The target is a DUF192 domain-containing protein from an Actinomycetes bacterium.

Target sequence: MTKRLVSVASGSVVAGCVREATTALQRSRGLLATPRLIPGECLLISGGFGLRLGASVHTFGMTYPIDVLFCDRRWKVVHRITAMLPNRLSRWVFTARHIVELPAGTVTSGPLEGDRLRLEP

Starting binder sequence: QESAIEEVLEALESLLELLKRAGGNEDAVFSIVANASDLVLRYYKEGAISEKVVERLRKIRSAYRRRESRDKLEELFEELIEAVRKELEEEE

Modelled complex:
Amino acid sequence: MTKRLVSVASGSVVAGCVREATTALQRSRGLLATPRLIPGECLLISGGFGLRLGASVHTFGMTYPIDVLFCDRRWKVVHRITAMLPNRLSRWVFTARHIVELPAGTVTSGPLEGDRLRLEP
Amino acid sequence: QESAIEEVLEALESLLELLKRAGGNEDAVFSIVANASDLVLRYYKEGAISEKVVERLRKIRSAYRRRESRDKLEELFEELIEAVRKELEEEE
Repeated sequence: MTKRLVSVASGSVVAGCVREATTALQRSRGLLATPRLIPGECLLISGGFGLRLGASVHTFGMTYPIDVLFCDRRWKVVHRITAMLPNRLSRWVFTARHIVELPAGTVTSGPLEGDRLRLEP
Repeated sequence: QESAIEEVLEALESLLELLKRAGGNEDAVFSIVANASDLVLRYYKEGAISEKVVERLRKIRSAYRRRESRDKLEELFEELIEAVRKELEEEE
């Protein structure tokens, strides 16, 4: 059953097909260890950290830009990067617990920081 | 289960690896130093690491502002990591 990611307030579909990072390599490497996403897809990396550390995203070794959403434990967007270029490193987002990587251009107009998302079956 | 010091150590080791791969990418170097600062200062404020680690961070920030060589930044970054590793050993 393919899950989808939606904005709670607007009901808009952020990604119609959520692929979850399931291996340690996929969790640590993100799209570097995952086939390139097509429109409508996202890669979801949820923290198995039980941690207070958060996360930073890097694109070293990538050849195309991506969009990134950082969400806290309750799925509130706390940081977003649109068209993150290859060979970059984001700031450290200490409250991040879900990281969503999407094709560049997917989230240009939203969801915005403060928006809440929901993962639907 | 990892301690807070182990988490910082792993994060800093990852940042050093990126620094070694950054080449002439000035935006990446800036972001690496900024991430190291955010991590060290946050964990110092929370009491997880000591001021000795902050002193090593200050050397990195100073070297970065003075535009010292990449080799020097990497050397200072390794010293920062070693300082954190010593605190982990004391925590045991």

All structures and binding effects described here were predicted by computation, and none was measured.

The first trial made two mutations in the binder's first helix, L18I and A22G. L18 had rested against target residues H58, F60 and L89, while A22 only grazed F60. The calculation strongly disfavored the pair, and the binder could no longer be placed reliably on the target. Isoleucine branches closer to the backbone than leucine and may have fitted poorly, and glycine tends to loosen a helix. Either could have been responsible.

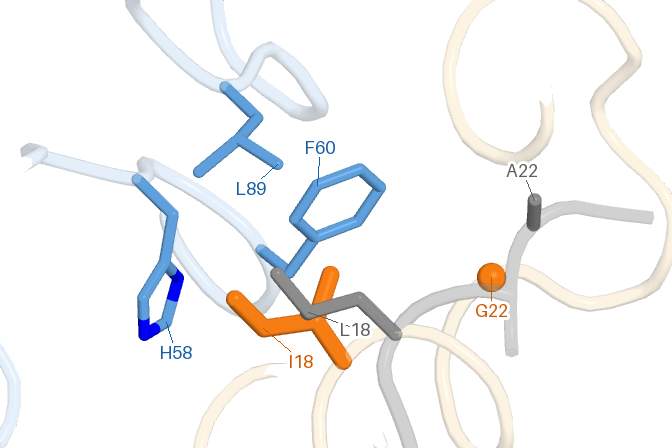
L18I and A22G near target H58, F60 and L89, with old side chains in gray, new ones in orange and target residues in blue. Throughout, dashed lines are the polar contacts of just the one model drawn; the text counts only contacts that most of the models share.

Trial 2 returned to the starting design with L18S and Y43D. L18 had the same three partners, and Y43, in the second helix, lay against target R52 and L53. This combination was also strongly disfavored, and its binding arrangement was uncertain. Both mutations exchanged a large side chain for a small polar one, probably removing useful nonpolar surface in two separate places.

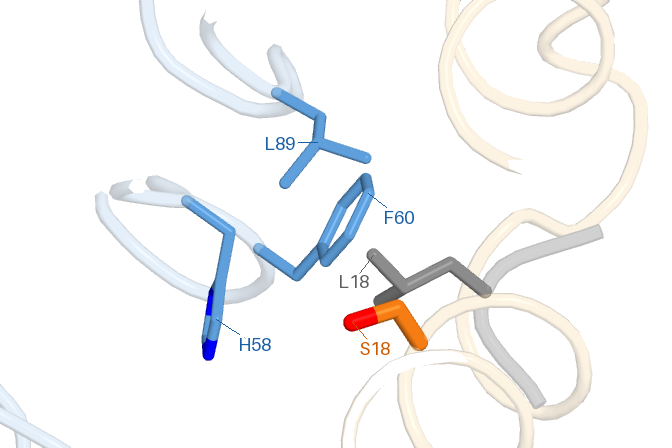
L18S beside target H58, F60 and L89.

Trial 3 changed the second helix with L39A and R42K. L39 had touched target W92 and F94, and R42 had touched F94. The calculation disfavored the result. K42 still reached F94, but A39 kept only W92. Elsewhere, binder R21 gained a hydrogen bond to the backbone of target F60, while binder E7 left target L53, N35 left target R91, and D27 lost its salt bridge to target R88. Alanine was plausibly too short to cover both aromatic rings, although it was not tested alone.

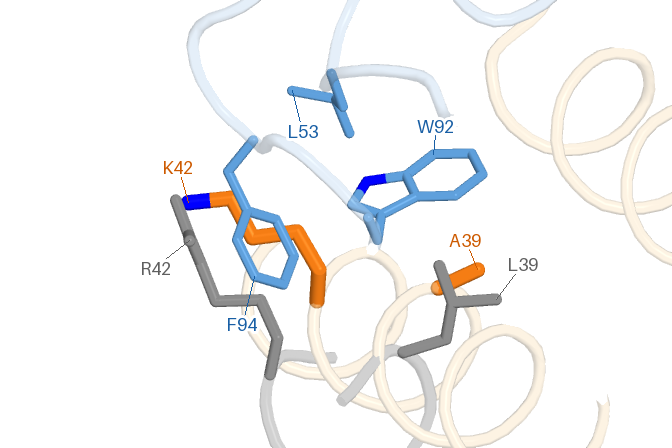
L39A and R42K with target L53, W92 and F94.

In trial 4, A22N was combined with D27L. A22 sat at the fringe of target F60, and D27, in the second helix, formed the salt bridge with target R88. The pair was heavily disfavored. N22 met F60, and L27 touched R88 without being able to pair with its charge. Binder R21 lost F60, and binder N25 and S31 lost their hydrogen bonds to the backbone of target N87 and L89. The two mutations together may have shifted this end of the binder off its polar contacts.

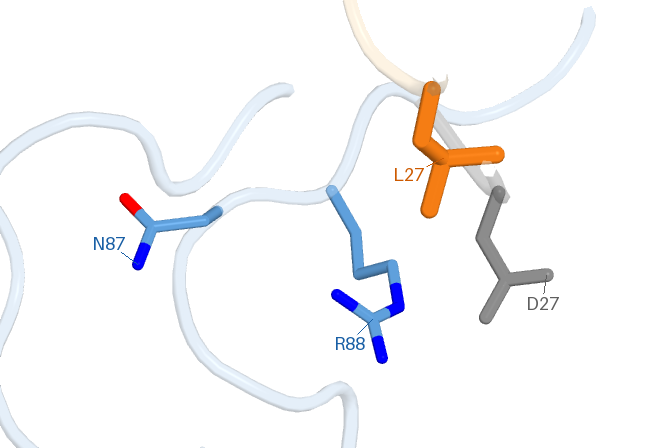
D27L next to target N87 and R88.

Trial 5 paired D27Y with N35Q. D27 was the partner of target R88. N35, midway along the second helix, hydrogen-bonded to target S56 and the backbone of S90 and W92, and also touched L89 and R91. The calculation strongly disfavored these mutations and gave no dependable model of the complex. Glutamine's extra carbon may have pushed the amide out of register with its partners, but the simultaneous loss of charge at position 27 left the cause open.

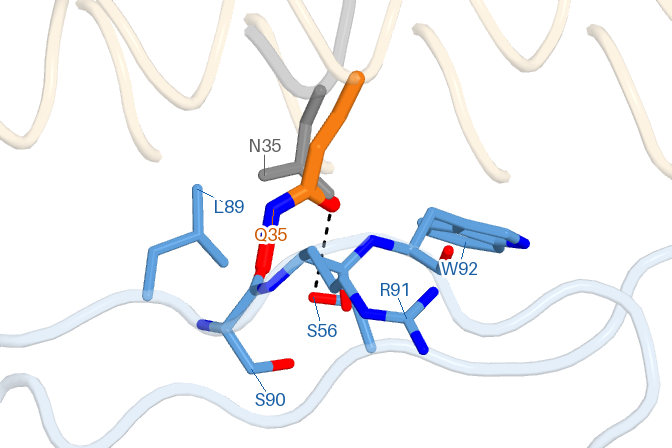
N35Q among target S56, L89, S90, R91 and W92.

Trial 6 made the single mutation E7L in the first helix, where the glutamate had leaned on target L53. It was favored by the calculation and became the best design so far. L7 touched target F49 as well as L53, and binder Y43 gained contact with target F94. Leucine likely suited these nonpolar neighbors better than a carboxylate, which is costly to shield from water.

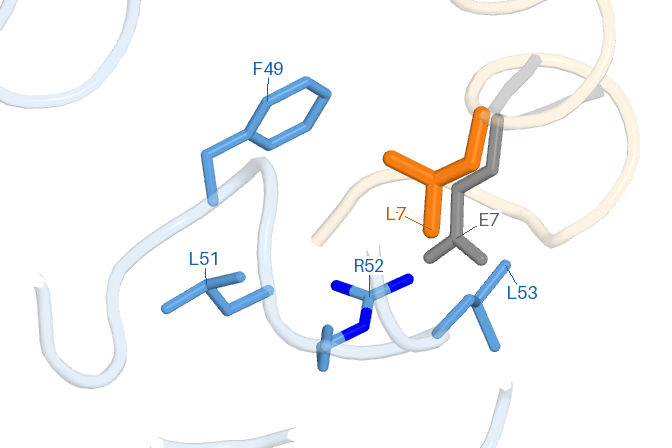
E7L with target F49, L51, R52 and L53.

Trial 7 added V29Q to that design, at a second-helix position that made no consistent contact with the target. The calculation disfavored it. Q29 did not engage the target either, so the contacts offered no explanation. An effect on the binder's own folding was one possibility.

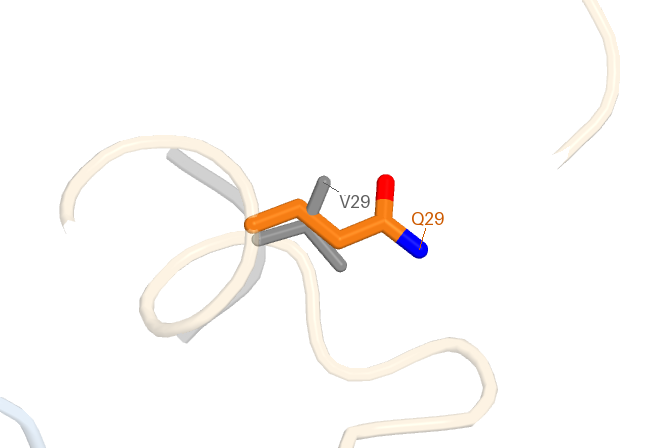
V29Q, with no target residue close enough to be drawn.

Trial 8 introduced E2M and A28K. E2, in the binder's opening loop, touched target F49 and hydrogen-bonded to R52 through its backbone. A28, in the second helix, sat against target F60. The pair was strongly disfavored, and the binder's position became unclear. A long, positive lysine might have been crowded beside F60 or repelled by target R88, though E2M could also have contributed.

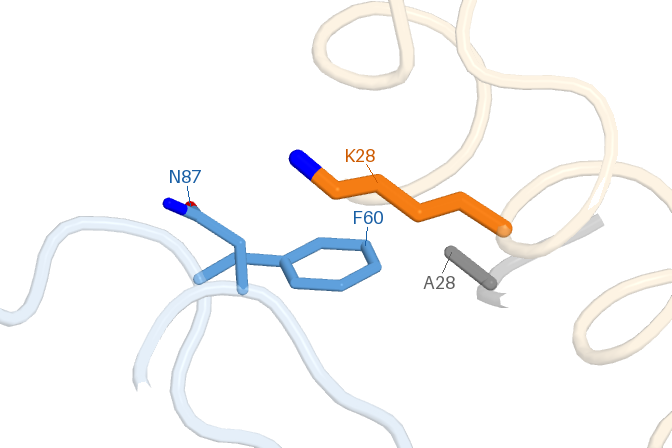
A28K near target F60 and N87.

In trial 9 the mutations were E2P and S31Q. E2 held the same contacts with target F49 and R52, while S31, in the second helix, touched target L89 and hydrogen-bonded to its backbone. The calculation favored the pair, and both joined L7 in the best design so far. P2 preserved the contacts of E2. Q31 gave up the hydrogen bond but stretched along target L89, S90 and R91, as binder N35 lost its contact with L89. Wider coverage of this target loop may have helped, as may a stiffer loop at the proline.

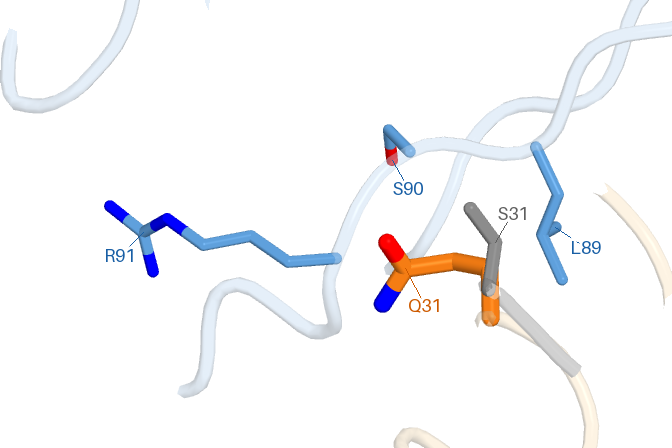
S31Q alongside target L89, S90 and R91.

Trial 10 tested L18Y alone, replacing the leucine nestled among target H58, F60 and L89. It was strongly disfavored by the calculation. Y18 reached all the same residues, but binder I32 lost contact with L89, suggesting that the larger ring wedged the surfaces apart. Together with the earlier isoleucine and serine designs, this pointed to a site that needed leucine's particular size and shape.

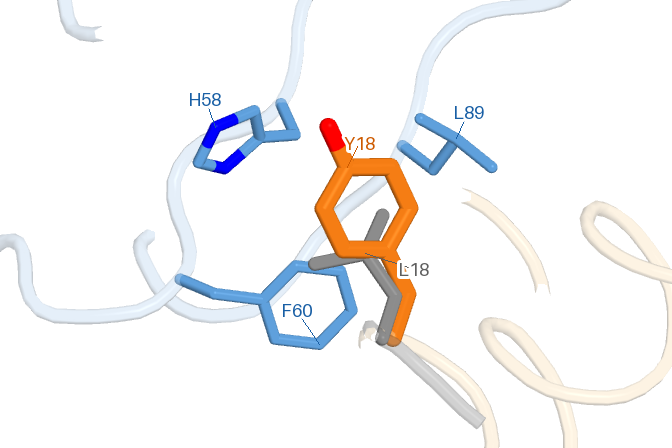
L18Y against target H58, F60 and L89.

Trial 11 combined R21M, in the first helix, with R42K. The arginines had lain against target F60 and F94, respectively. The calculation was essentially indifferent, and neither mutation was kept. M21 and K42 retained those contacts, probably because a long carbon chain was what each ring required. This also made L39A the likelier cause of the setback in trial 3.

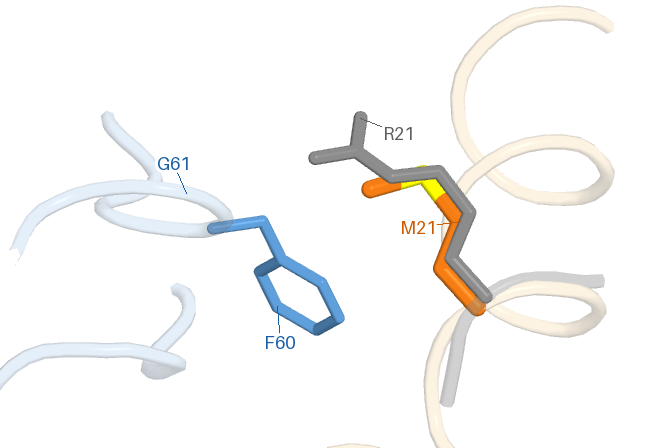
R21M with target F60 and G61.

Trial 12 made N25D and D38L. N25, in the loop between the first two helices, hydrogen-bonded to the backbone of target N87, and D38, in the second helix, touched target F94. The calculation heavily disfavored the pair and could not settle on a bound arrangement. Leucine beside a phenylalanine was chemically reasonable, and aspartate resembles asparagine in shape, so the earlier contacts did not readily explain so large a loss.

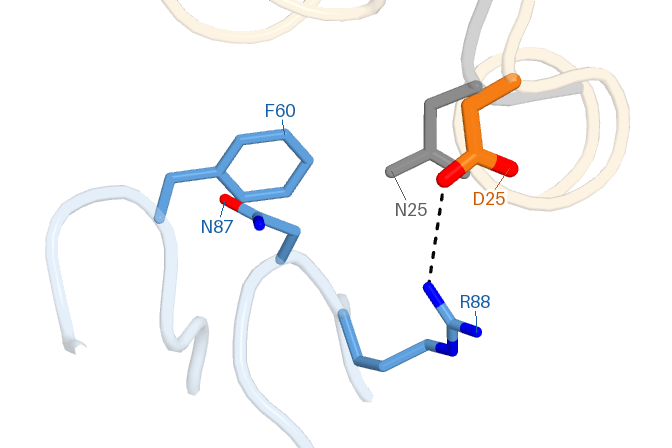
N25D near target F60, N87 and R88.

For trial 13, A28N was joined by L39I. A28 had touched target F60, and L39 had spanned target W92 and F94. The pair was neither favored nor disfavored, and was set aside. N28 kept F60 and hydrogen-bonded to the backbone of target N87, which binder N25 released. I39 kept only W92. Binder R21 gained a hydrogen bond to the F60 backbone, and binder N35 gained contact with W92 but lost its bond to target S56. The gains and losses apparently balanced.

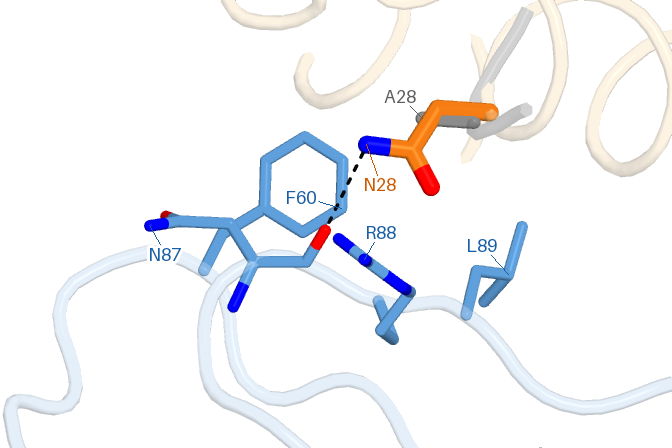
A28N with target F60, N87, R88 and L89.

Trial 14 tried D27E. In the best design so far, D27 no longer held a persistent contact with the target. The calculation showed no real preference, and the aspartate stayed. The longer E27 did restore the salt bridge to target R88, but an exposed ion pair competes with water and may have added little.

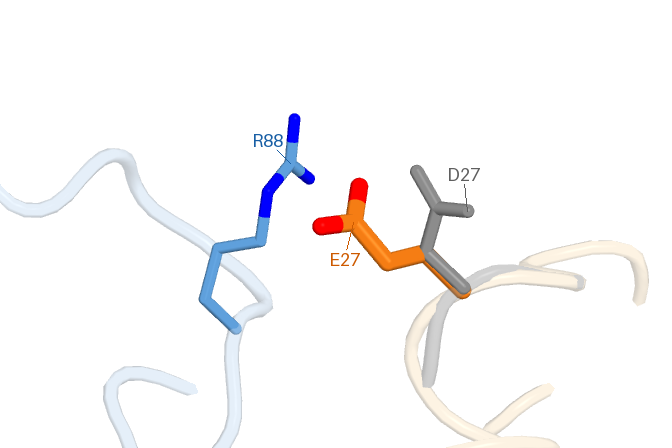
D27E beside target R88.

Trial 15 placed V8Y and L15R in the first helix, where V8 had brushed target L53 and L15 had brushed target L89. The result was disfavored. Y8 remained peripheral, whereas R15 touched L89 and hydrogen-bonded to target S56. Binder Q31 moved from target S90 and R91 toward R88 and bonded to the L89 backbone, while binder N35 traded R91 for L89. Burying a charge and rearranging these neighbors may have cost more than the new bonds returned, though V8Y could have shared the blame.

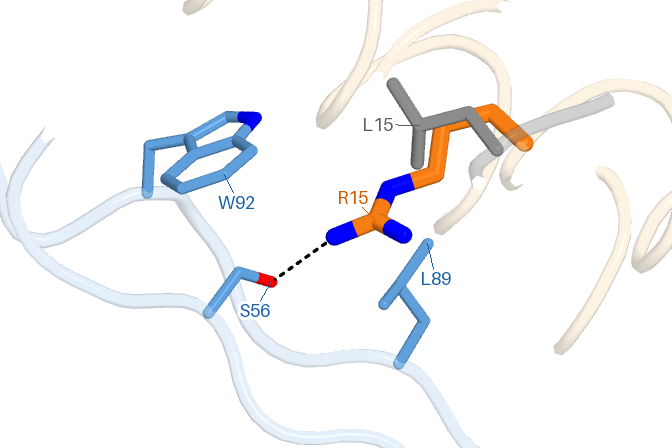
L15R with target S56, L89 and W92.

Trial 16 brought together A28N and R42K, at positions touching target F60 and F94, respectively. The calculation rated the design about level with the best so far, which was retained. Both contacts survived, and binder R21 again bonded to the F60 backbone. As in trial 13, N28 took over the hydrogen bond to target N87 from binder N25, so it probably supplied a substitute rather than an extra anchor.

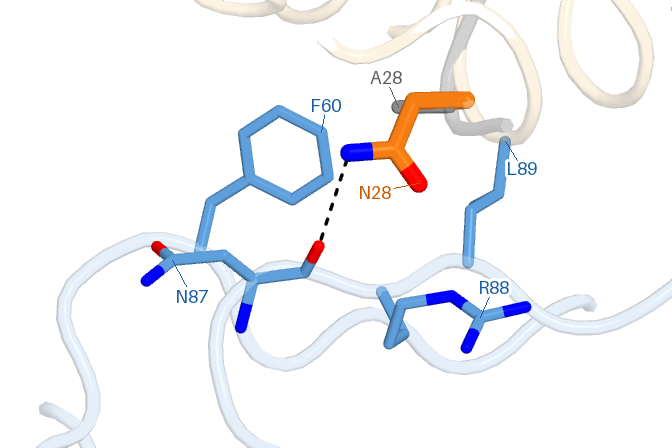
A28N near target F60, N87, R88 and L89.

Trial 17 made A11D and S14E in the first helix. A11 had touched target W92, and S14 had no lasting target partner. The pair was favored by the calculation and carried forward. D11 kept W92 and formed a salt bridge with target R52, as did binder E10, while E14 hydrogen-bonded to target H58. Binder L7 shifted from target L53 to L51, N35 gained contact with W92, and P2 let go of F49 and R52. The acids likely complemented the target's arginine and histidine, although their separate contributions were unresolved.

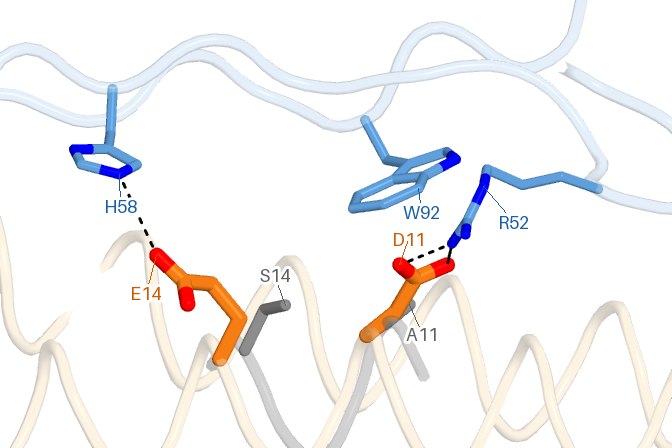
A11D and S14E with target R52, H58 and W92.

Trial 18 followed with E14D, shortening the side chain that hydrogen-bonded to target H58. The calculation found little difference, and E14 was kept. D14 no longer reached the target consistently. The bond to H58 therefore seemed dispensable, leaving A11D, or the added negative charge generally, as the likelier source of the preceding gain.

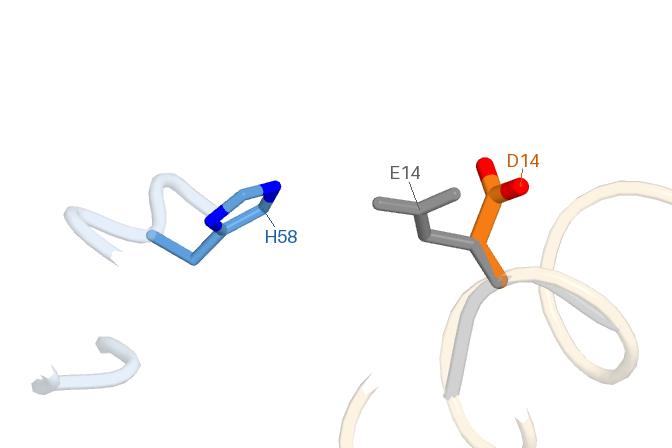
E14D near target H58.

Trial 19 combined R21M with N25D. R21 had lain against target F60, and N25 had bonded to the backbone of target N87. The pair was neutral in the calculation and was not adopted. M21 kept F60, and D25 exchanged the backbone bond for a salt bridge with target R88. Binder A28 lost F60, and binder N35 traded target W92 for L89. This tolerance of N25D cast suspicion on D38L in trial 12, although the surrounding sequence had changed since then.

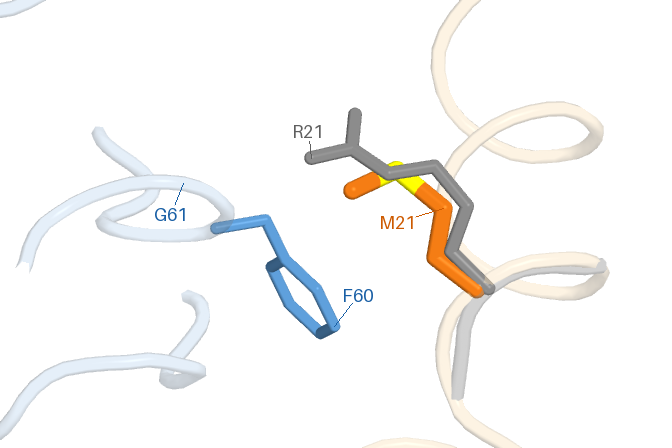
R21M beside target F60 and G61.

The best design overall came from trial 17 and carried E2P, E7L, A11D, S14E and S31Q. The calculation strongly favored it over the start and modelled its interface with confidence.

Final binder sequence: QPSAIELVLEDLEELLELLKRAGGNEDAVFQIVANASDLVLRYYKEGAISEKVVERLRKIRSAYRRRESRDKLEELFEELIEAVRKELEEEE

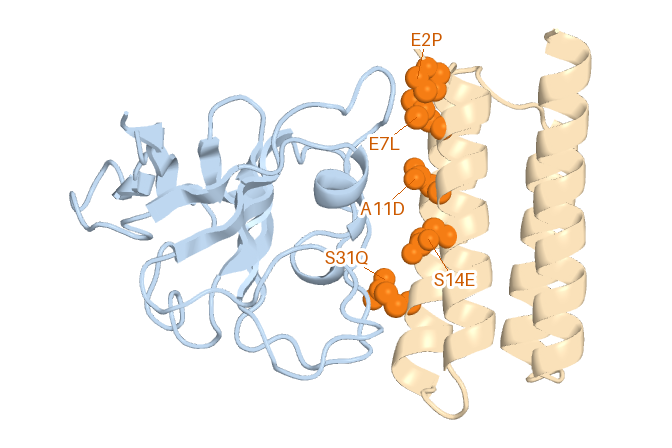
The final complex, with the target in pale blue, the binder in pale orange and side chains that differ from the start as orange spheres.

Overall, the predictions favored a binder whose helices presented closely fitted nonpolar side chains to the target's loops. Leucine was preferred at binder position 18, among target H58, F60 and L89, with I32 also covering L89. Position 7 did better with leucine than glutamate near target residues 49 to 53. Position 39 accepted leucine or isoleucine by target W92, and positions 21 and 42 accepted long side chains against target F60 and F94. Binder Y43 lay against target L53.

Around these contacts, the favored design had acids at binder positions 10 and 11 facing target R52, glutamine at 31 along target residues 89 to 91, and asparagine at 35 bonding to target S56 and the nearby backbone. Adding a salt bridge to target R88 or keeping the bond to H58 made little predicted difference.

The clearest things to avoid, because each was tested alone, were tyrosine at binder position 18 and glutamine at 29. Paired mutations also argued, less certainly, against other replacements of L18, lengthening N35, shrinking L39, placing leucine at 38, and putting long positive side chains at 15 or 28.